Substitutions in an antibody Fv modelled against the ribonuclease VapC

The target is VapC, a bacterial ribonuclease, and the binder is an antibody Fv. Residues are numbered sequentially along each chain shown, not by an antibody scheme. All structures and binding outcomes here are computational estimates, and none has been measured.

Target sequence: MRILLDTNTYVAFQYGHPGVVECVARATGIDFSTVVAGELLHGFHKGGRFDENRQRLHDFLSRPEVNVLPVTLNTADRFGRIMAALRTKGCPIPVNDVWIAAHAFESGADLVTFDRHFEAVEGLALKLITL

Starting Fv: VH: EVQLQESGPSLVKPSQTLSLTCSVTGDSITTKDWSWIRKFPGNKLEYMGYIKKSGDTYYHPSLKSRISITRDTSKNQYYLQLNSVTTEDTATYYCARDDLDYWGQGTSVTVSS VL: DIVLTQSPATLSVTPGDSVSLSCRASQSIGLALHWYQQKSHESPRLLIKYLSIRVSGIPSRFSGSGSGTDFTLSINSVETEDFGMYFCQQSDDLPYTFGGGTKLEIK

A model of the two together, with the target as the first chain:
Amino acid sequence: MRILLDTNTYVAFQYGHPGVVECVARATGIDFSTVVAGELLHGFHKGGRFDENRQRLHDFLSRPEVNVLPVTLNTADRFGRIMAALRTKGCPIPVNDVWIAAHAFESGADLVTFDRHFEAVEGLALKLITL
Amino acid sequence: EVQLQESGPSLVKPSQTLSLTCSVTGDSITTKDWSWIRKFPGNKLEYMGYIKKSGDTYYHPSLKSRISITRDTSKNQYYLQLNSVTTEDTATYYCARDDLDYWGQGTSVTVSS
Amino acid sequence: DIVLTQSPATLSVTPGDSVSLSCRASQSIGLALHWYQQKSHESPRLLIKYLSIRVSGIPSRFSGSGSGTDFTLSINSVETEDFGMYFCQQSDDLPYTFGGGTKLEIK
Repeated sequence: MRILLDTNTYVAFQYGHPGVVECVARATGIDFSTVVAGELLHGFHKGGRFDENRQRLHDFLSRPEVNVLPVTLNTADRFGRIMAALRTKGCPIPVNDVWIAAHAFESGADLVTFDRHFEAVEGLALKLITL
Repeated sequence: EVQLQESGPSLVKPSQTLSLTCSVTGDSITTKDWSWIRKFPGNKLEYMGYIKKSGDTYYHPSLKSRISITRDTSKNQYYLQLNSVTTEDTATYYCARDDLDYWGQGTSVTVSS
Repeated sequence: DIVLTQSPATLSVTPGDSVSLSCRASQSIGLALHWYQQKSHESPRLLIKYLSIRVSGIPSRFSGSGSGTDFTLSINSVETEDFGMYFCQQSDDLPYTFGGGTKLEIK
């Protein structure tokens, strides 16, 4: 099965979270959102370990099973549909999480997350991991 | 097994320089980042700074004018130098690896006339 | 600087009790919250890294939880060796900062 990690599950993978490590080990392919990459790089710039963290990200993205997803007009259409549906339901989630959900929809991957707020996104395939 | 050990004076006079050594065994100091942390009386911990495996340093802004962290890779040691100490620098000083996963035993330093 | 506020300052319990220690951050720090134990005359010992990841060798009675700004260290069935100080620490932004600690003591 194909998976897509959100920002927190990528970080947890890198630091050895058993549930996320198992999930990555079973995956046949990994789609990777450029929105997640942006959040990670922002965090790397805030901390004192930018070079090490950037190298880890580079190594992960270089895996043959990892496919990096750009933001396109098709992504933007999906984003708009999700945002409108969430507003109608009164269940807002952070804007970047909506972009991440749009990428998971677009690629057909299971979104691997700790966050239950993604359950508000109708039709999204979720793999909820316990912290 | 990674081990860190602090060494240096236990008593320093005000206005003098505090100099501490961290000796590392079981790991190479050129492959990790290395930190200094201190614990004041009353259990307040302060992150003082680090030296990266590249040799680049970071210092807490409140200490930046007085602190120096250096290393000697041939001895597998890194060092803390804190200039112009006052009684407010009285603390237990720790060296630590990376994400603070390995700590030295700590060395108690009193600044007193 | 990111301020970490720990509560309570002191927690008095009997061995076998289950307890929760709180750490609150002055801004969101994501998963970058770590927990340390420090017993009398010892150096700090890392228990939990990145919110919920137990370090190798740490008993399963220790667990971490929370999100964003509110974090909890839980100890199920406190044992006599668990008494001591507990600190949270953030690594989201420099300078890294510690909480003021919670003392876990025998009732």

The site on the target includes a helix bearing Asn8, Val11, Ala12 and Tyr15, the loop at His17 that follows it, and the terminal Leu131. It extends to a charged stretch where Lys46 and Gly47 end a helix, Gly48 and Arg49 form a loop, and Glu52 lies in the next helix. Each variant is compared with the parent sequence, meaning the best design up to that point.

Light-chain Tyr50→Phe alters a CDR-L2 residue that lies against target Tyr15 and hydrogen-bonds to it. The variant is predicted to bind worse, and the starting sequence remains the parent. No reliable binding arrangement emerges. Phenylalanine keeps the ring and lacks only the hydroxyl, which suggests that the hydrogen bond matters.

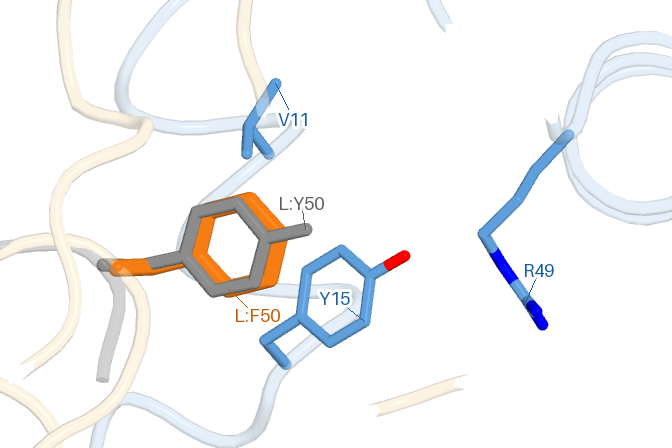
Light-chain Tyr50→Phe near target Val11, Tyr15 and Arg49, with the old side chain in gray, the new one in orange and target residues in blue. Dashes in these pictures mark polar contacts in a single prediction; the description keeps to bonds found in a majority of the models.

Heavy-chain Asp99→Ala, in CDR-H3, replaces a residue that forms a salt bridge with target Arg49. This variant is expected to bind less avidly than the parent sequence and is set aside. Its placement on the target is uncertain, but alanine cannot pair with arginine, so the lost charge is a plausible cause.

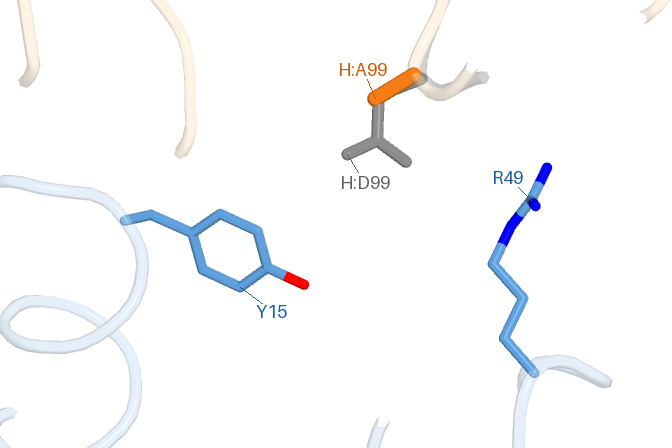
Heavy-chain Asp99→Ala with target Tyr15 and Arg49.

Light-chain Tyr50→Arg changes the partner of target Tyr15 to a long, positively charged side chain. The substitution appears unfavorable to predicted binding and is not kept. Again the complex cannot be modelled with confidence. Arginine can donate hydrogen bonds, but probably cannot reproduce a hydroxyl held in place by a rigid ring.

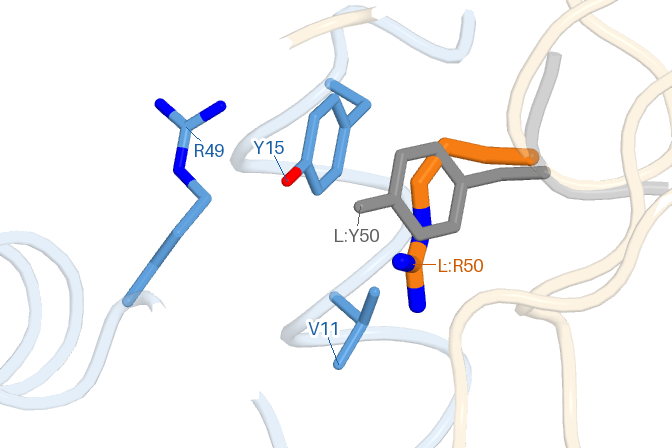
Light-chain Tyr50→Arg with target Val11, Tyr15 and Arg49.

Light-chain Ala32→His enlarges a CDR-L1 residue that has no consistent contact with the target. The modelled interface binds better, and this variant becomes the parent sequence. The histidine just grazes target Val11, while heavy-chain Asp98 gains a salt bridge with target Arg49. So light a touch explains little by itself, and the benefit may come indirectly from a shift in how the Fv sits.

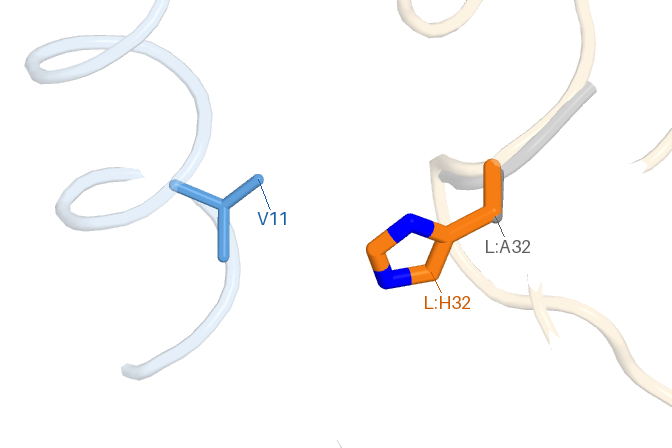
Light-chain Ala32→His with target Val11.

Light-chain Asp93→Glu lengthens an acidic CDR-L3 residue that only brushes target Lys46. The variant is expected to bind more avidly than the parent sequence and is carried forward. Glutamate now rests against Lys46. The extra methylene presumably supplies the reach for this packing while keeping a negative charge near the lysine, although no new salt bridge is seen.

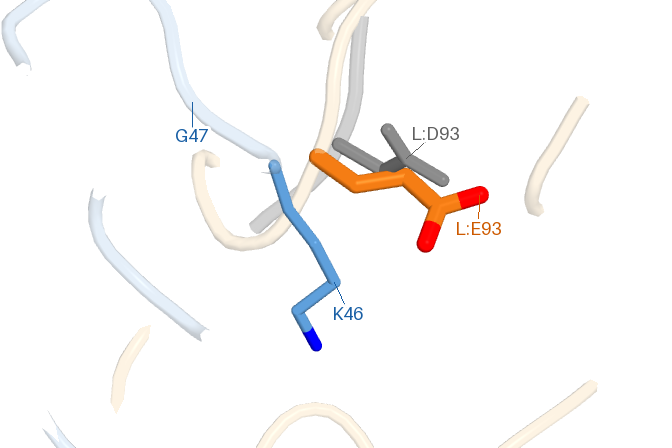
Light-chain Asp93→Glu with target Lys46 and Gly47.

Heavy-chain Lys52→Arg, in CDR-H2, exchanges a residue that hydrogen-bonds to the backbone of target Gly48. In the parent sequence, this substitution seems to weaken predicted binding, so lysine stays. Arginine keeps the hydrogen bond and even adds a salt bridge with target Asp51, so the contacts do not account for the result. An additional charge pair is no guarantee of a better interface.

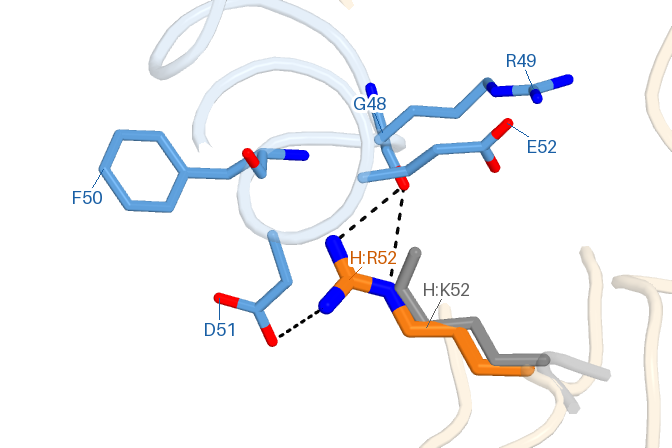
Heavy-chain Lys52→Arg with target Gly48, Arg49, Asp51 and Glu52.

Light-chain Leu31→Asp replaces a CDR-L1 residue that packs against target Asn8, Val11 and Ala12. The variant is computed to bind far worse and is discarded. It yields no dependable model of the complex. A carboxylate pressed against this largely nonpolar helix face would give up water without finding a countercharge, which is the likely penalty.

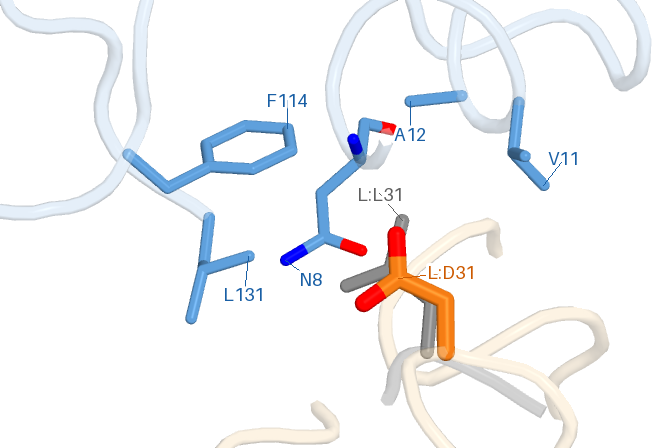
Light-chain Leu31→Asp with target Asn8, Val11, Ala12, Phe114 and Leu131.

Light-chain Tyr50→Arg is next made in the parent sequence carrying light-chain His32 and Glu93, where the tyrosine contacts target Val11 as well as packing against and hydrogen-bonding to Tyr15. This variant is predicted to bind far less avidly, and tyrosine is retained. Arginine still touches Tyr15, but the hydrogen bond and the Val11 contact are gone, and light-chain Ser52 leaves target Leu131. Together with the phenylalanine variant, this suggests that the position needs both ring and hydroxyl.

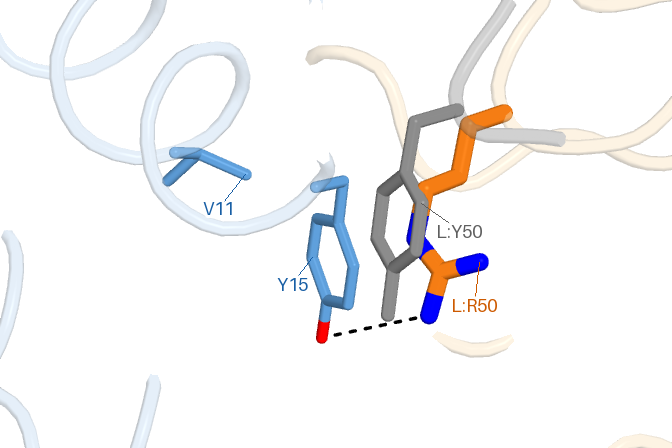
Light-chain Tyr50→Arg with target Val11 and Tyr15.

Light-chain Leu31→Thr puts a smaller, partly polar residue in place of the leucine covering target Asn8, Val11 and Ala12. The substitution seems unfavorable to predicted binding and is dropped. Threonine reaches only Asn8, and heavy-chain Lys52 loses its hydrogen bond to target Gly48. Threonine probably offers too little nonpolar surface for this patch, though without the charge that burdens aspartate.

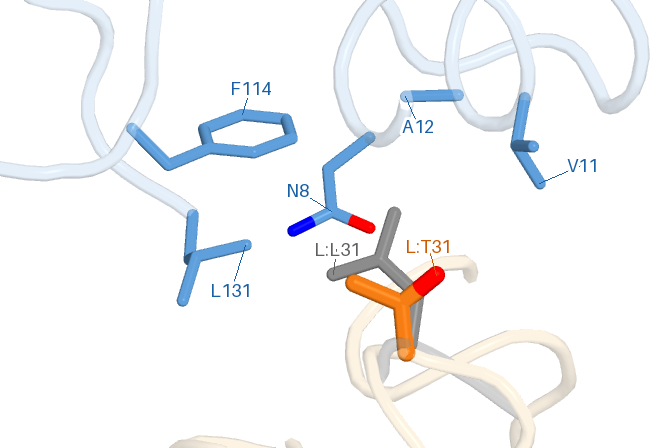
Light-chain Leu31→Thr with target Asn8, Val11, Ala12, Phe114 and Leu131.

Light-chain Tyr96→Ser shortens a CDR-L3 residue that hydrogen-bonds to the backbone of target Gly48. The interface is predicted to bind better, and the variant becomes the parent sequence. Serine makes no lasting contact with the target, so its own interactions cannot explain the gain. Removing the ring may give the target's glycine-rich turn room to settle, but this is conjecture.

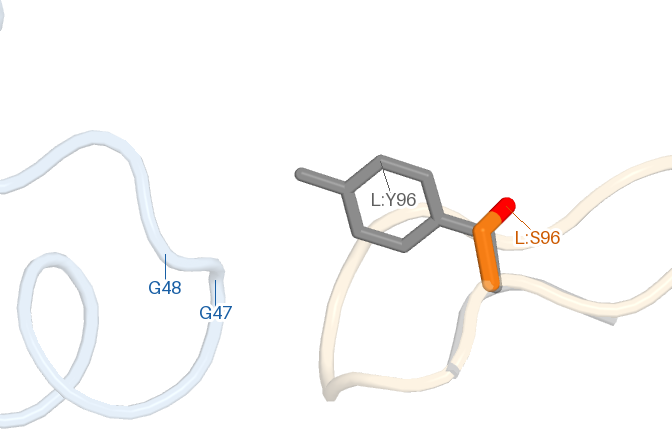
Light-chain Tyr96→Ser with target Gly47 and Gly48.

Heavy-chain Asp98→Thr neutralizes a CDR-H3 residue that forms a salt bridge with target Arg49 but also sits near the like charge of Glu52. The variant is expected to bind far less avidly than the parent sequence and is not adopted. The Fv docks differently, with threonine against target Glu65. The Arg49 pairing apparently helps to hold the binding orientation and outweighs any repulsion from Glu52.

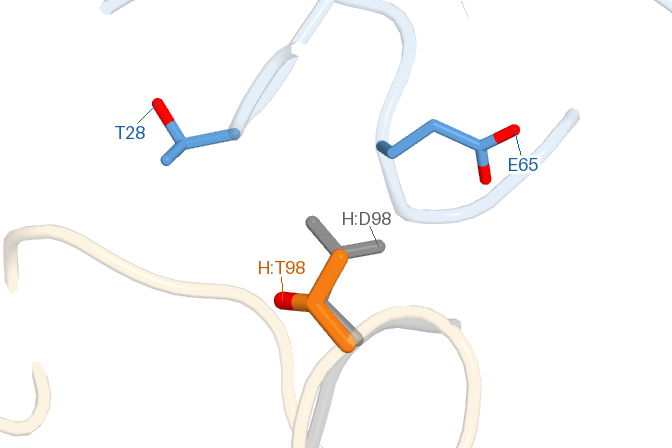
Heavy-chain Asp98→Thr with target Thr28 and Glu65, the old binder being overlaid on the new pose.

Light-chain Leu31→Ile changes the branching of a residue that, in the current parent sequence, contacts only target Asn8. This substitution appears favorable to predicted binding and is carried forward. Isoleucine covers Asn8, Val11 and Ala12, and light-chain His32 and Glu93 gain packing against target Val11 and Lys46, respectively. Like threonine it branches at the beta carbon, but it keeps leucine's nonpolar bulk, so the combination of shape and hydrophobicity probably suits this helix.

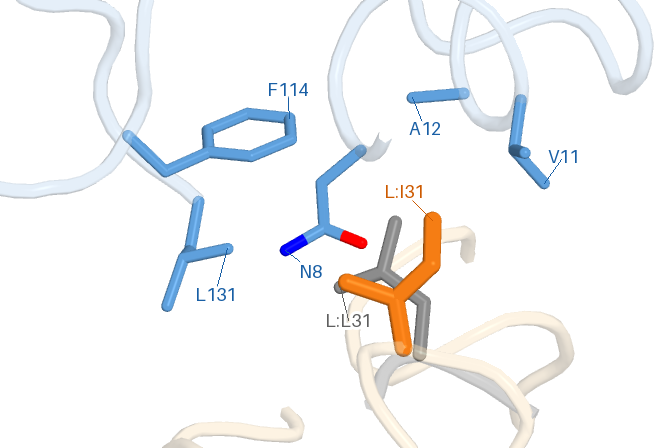
Light-chain Leu31→Ile with target Asn8, Val11, Ala12, Phe114 and Leu131.

Heavy-chain Tyr50→Arg replaces a CDR-H2 ring that lies against target Arg49. The modelled interface binds far worse, and the parent sequence is unchanged. The new arginine hydrogen-bonds to the backbone of target Gly48, and heavy-chain Asp98 gains a backbone hydrogen bond with Arg49, but heavy-chain Asp33 in CDR-H1 loses a salt bridge with Arg49. A second positive charge probably disturbs the acidic and aromatic surroundings of the target arginine.

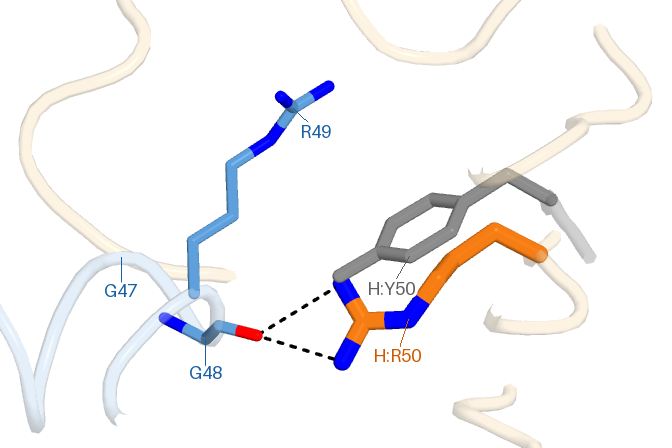
Heavy-chain Tyr50→Arg with target Gly47, Gly48 and Arg49.

Light-chain Glu93→Tyr puts an aromatic ring in place of the glutamate resting on target Lys46. The variant is predicted to bind far less avidly than the parent sequence, so glutamate remains. The Fv takes up another position, in which the tyrosine hydrogen-bonds to target Arg56. Lost charge, added bulk or both may make the original arrangement less favorable.

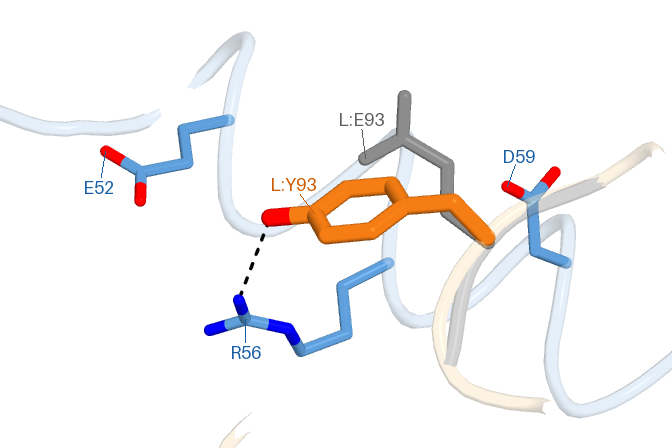
Light-chain Glu93→Tyr with target Glu52, Arg56 and Asp59, the old binder being overlaid on the new pose.

Light-chain Leu51→Pro alters a CDR-L2 residue that packs against target Leu131. The substitution appears strongly unfavorable to predicted binding and is not kept. Proline maintains that contact and light-chain Ile31 also reaches Leu131, but light-chain Tyr50 loses its hydrogen bond to target Tyr15 and light-chain Ser52 no longer meets Leu131. Proline's constrained backbone probably distorts the loop and displaces both neighbors.

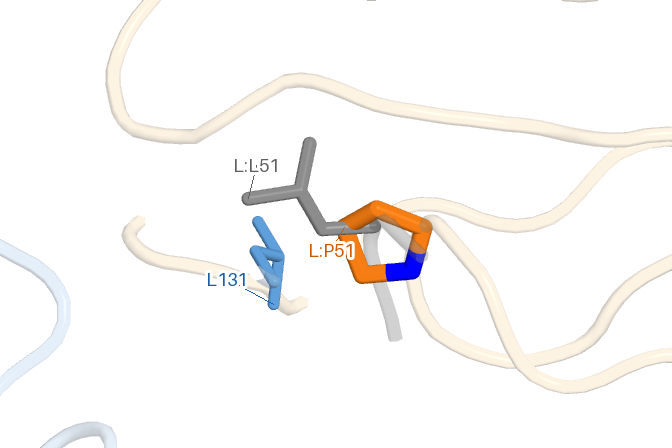
Light-chain Leu51→Pro with target Leu131.

The best design overall carries four light-chain substitutions: Leu31→Ile, Ala32→His, Asp93→Glu and Tyr96→Ser. It is predicted to bind far better than the starting Fv, and its interface is modelled with confidence.

Final Fv: VH: EVQLQESGPSLVKPSQTLSLTCSVTGDSITTKDWSWIRKFPGNKLEYMGYIKKSGDTYYHPSLKSRISITRDTSKNQYYLQLNSVTTEDTATYYCARDDLDYWGQGTSVTVSS VL: DIVLTQSPATLSVTPGDSVSLSCRASQSIGIHLHWYQQKSHESPRLLIKYLSIRVSGIPSRFSGSGSGTDFTLSINSVETEDFGMYFCQQSDELPSTFGGGTKLEIK

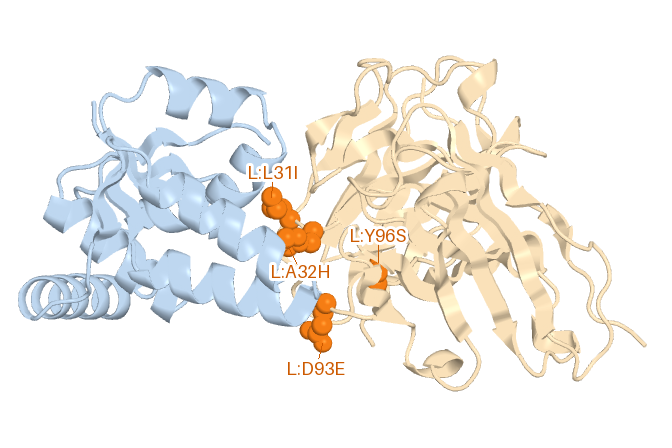
The whole final complex, with the target in pale blue, the binder in pale orange and side chains that differ from the start as orange spheres.

Against the target helix from Asn8 to Tyr15, the predictions favor a branched nonpolar residue at light-chain 31, with isoleucine the best of those tried, histidine over alanine at light-chain 32, and tyrosine at light-chain 50 for both packing and hydrogen bonding. Light-chain Leu51, Ser52 and Ile53 extend this surface to target Leu131 and His17.

Around target Arg49, they favor aspartate at heavy-chain 98 and tyrosine at heavy-chain 50, with heavy-chain Asp33 supplying another salt bridge. Heavy-chain Asp99 is preferred to alanine in the starting design, although it makes no contact in the final model. Target Lys46 is met by acidic light-chain Asp92 and Glu93, while light-chain Leu94 hydrogen-bonds with its backbone and covers Gly47 and Gly48. Beside this turn, lysine is preferred at heavy-chain 52 and serine over tyrosine at light-chain 96.

The predictions disfavor small polar or acidic residues at light-chain 31, loss of the light-chain Tyr50 hydroxyl, proline at light-chain 51, and removal of the acidic groups facing target Lys46 and Arg49. They also disfavor arginine at position 50 of either chain and at heavy-chain 52, even where it makes new polar contacts.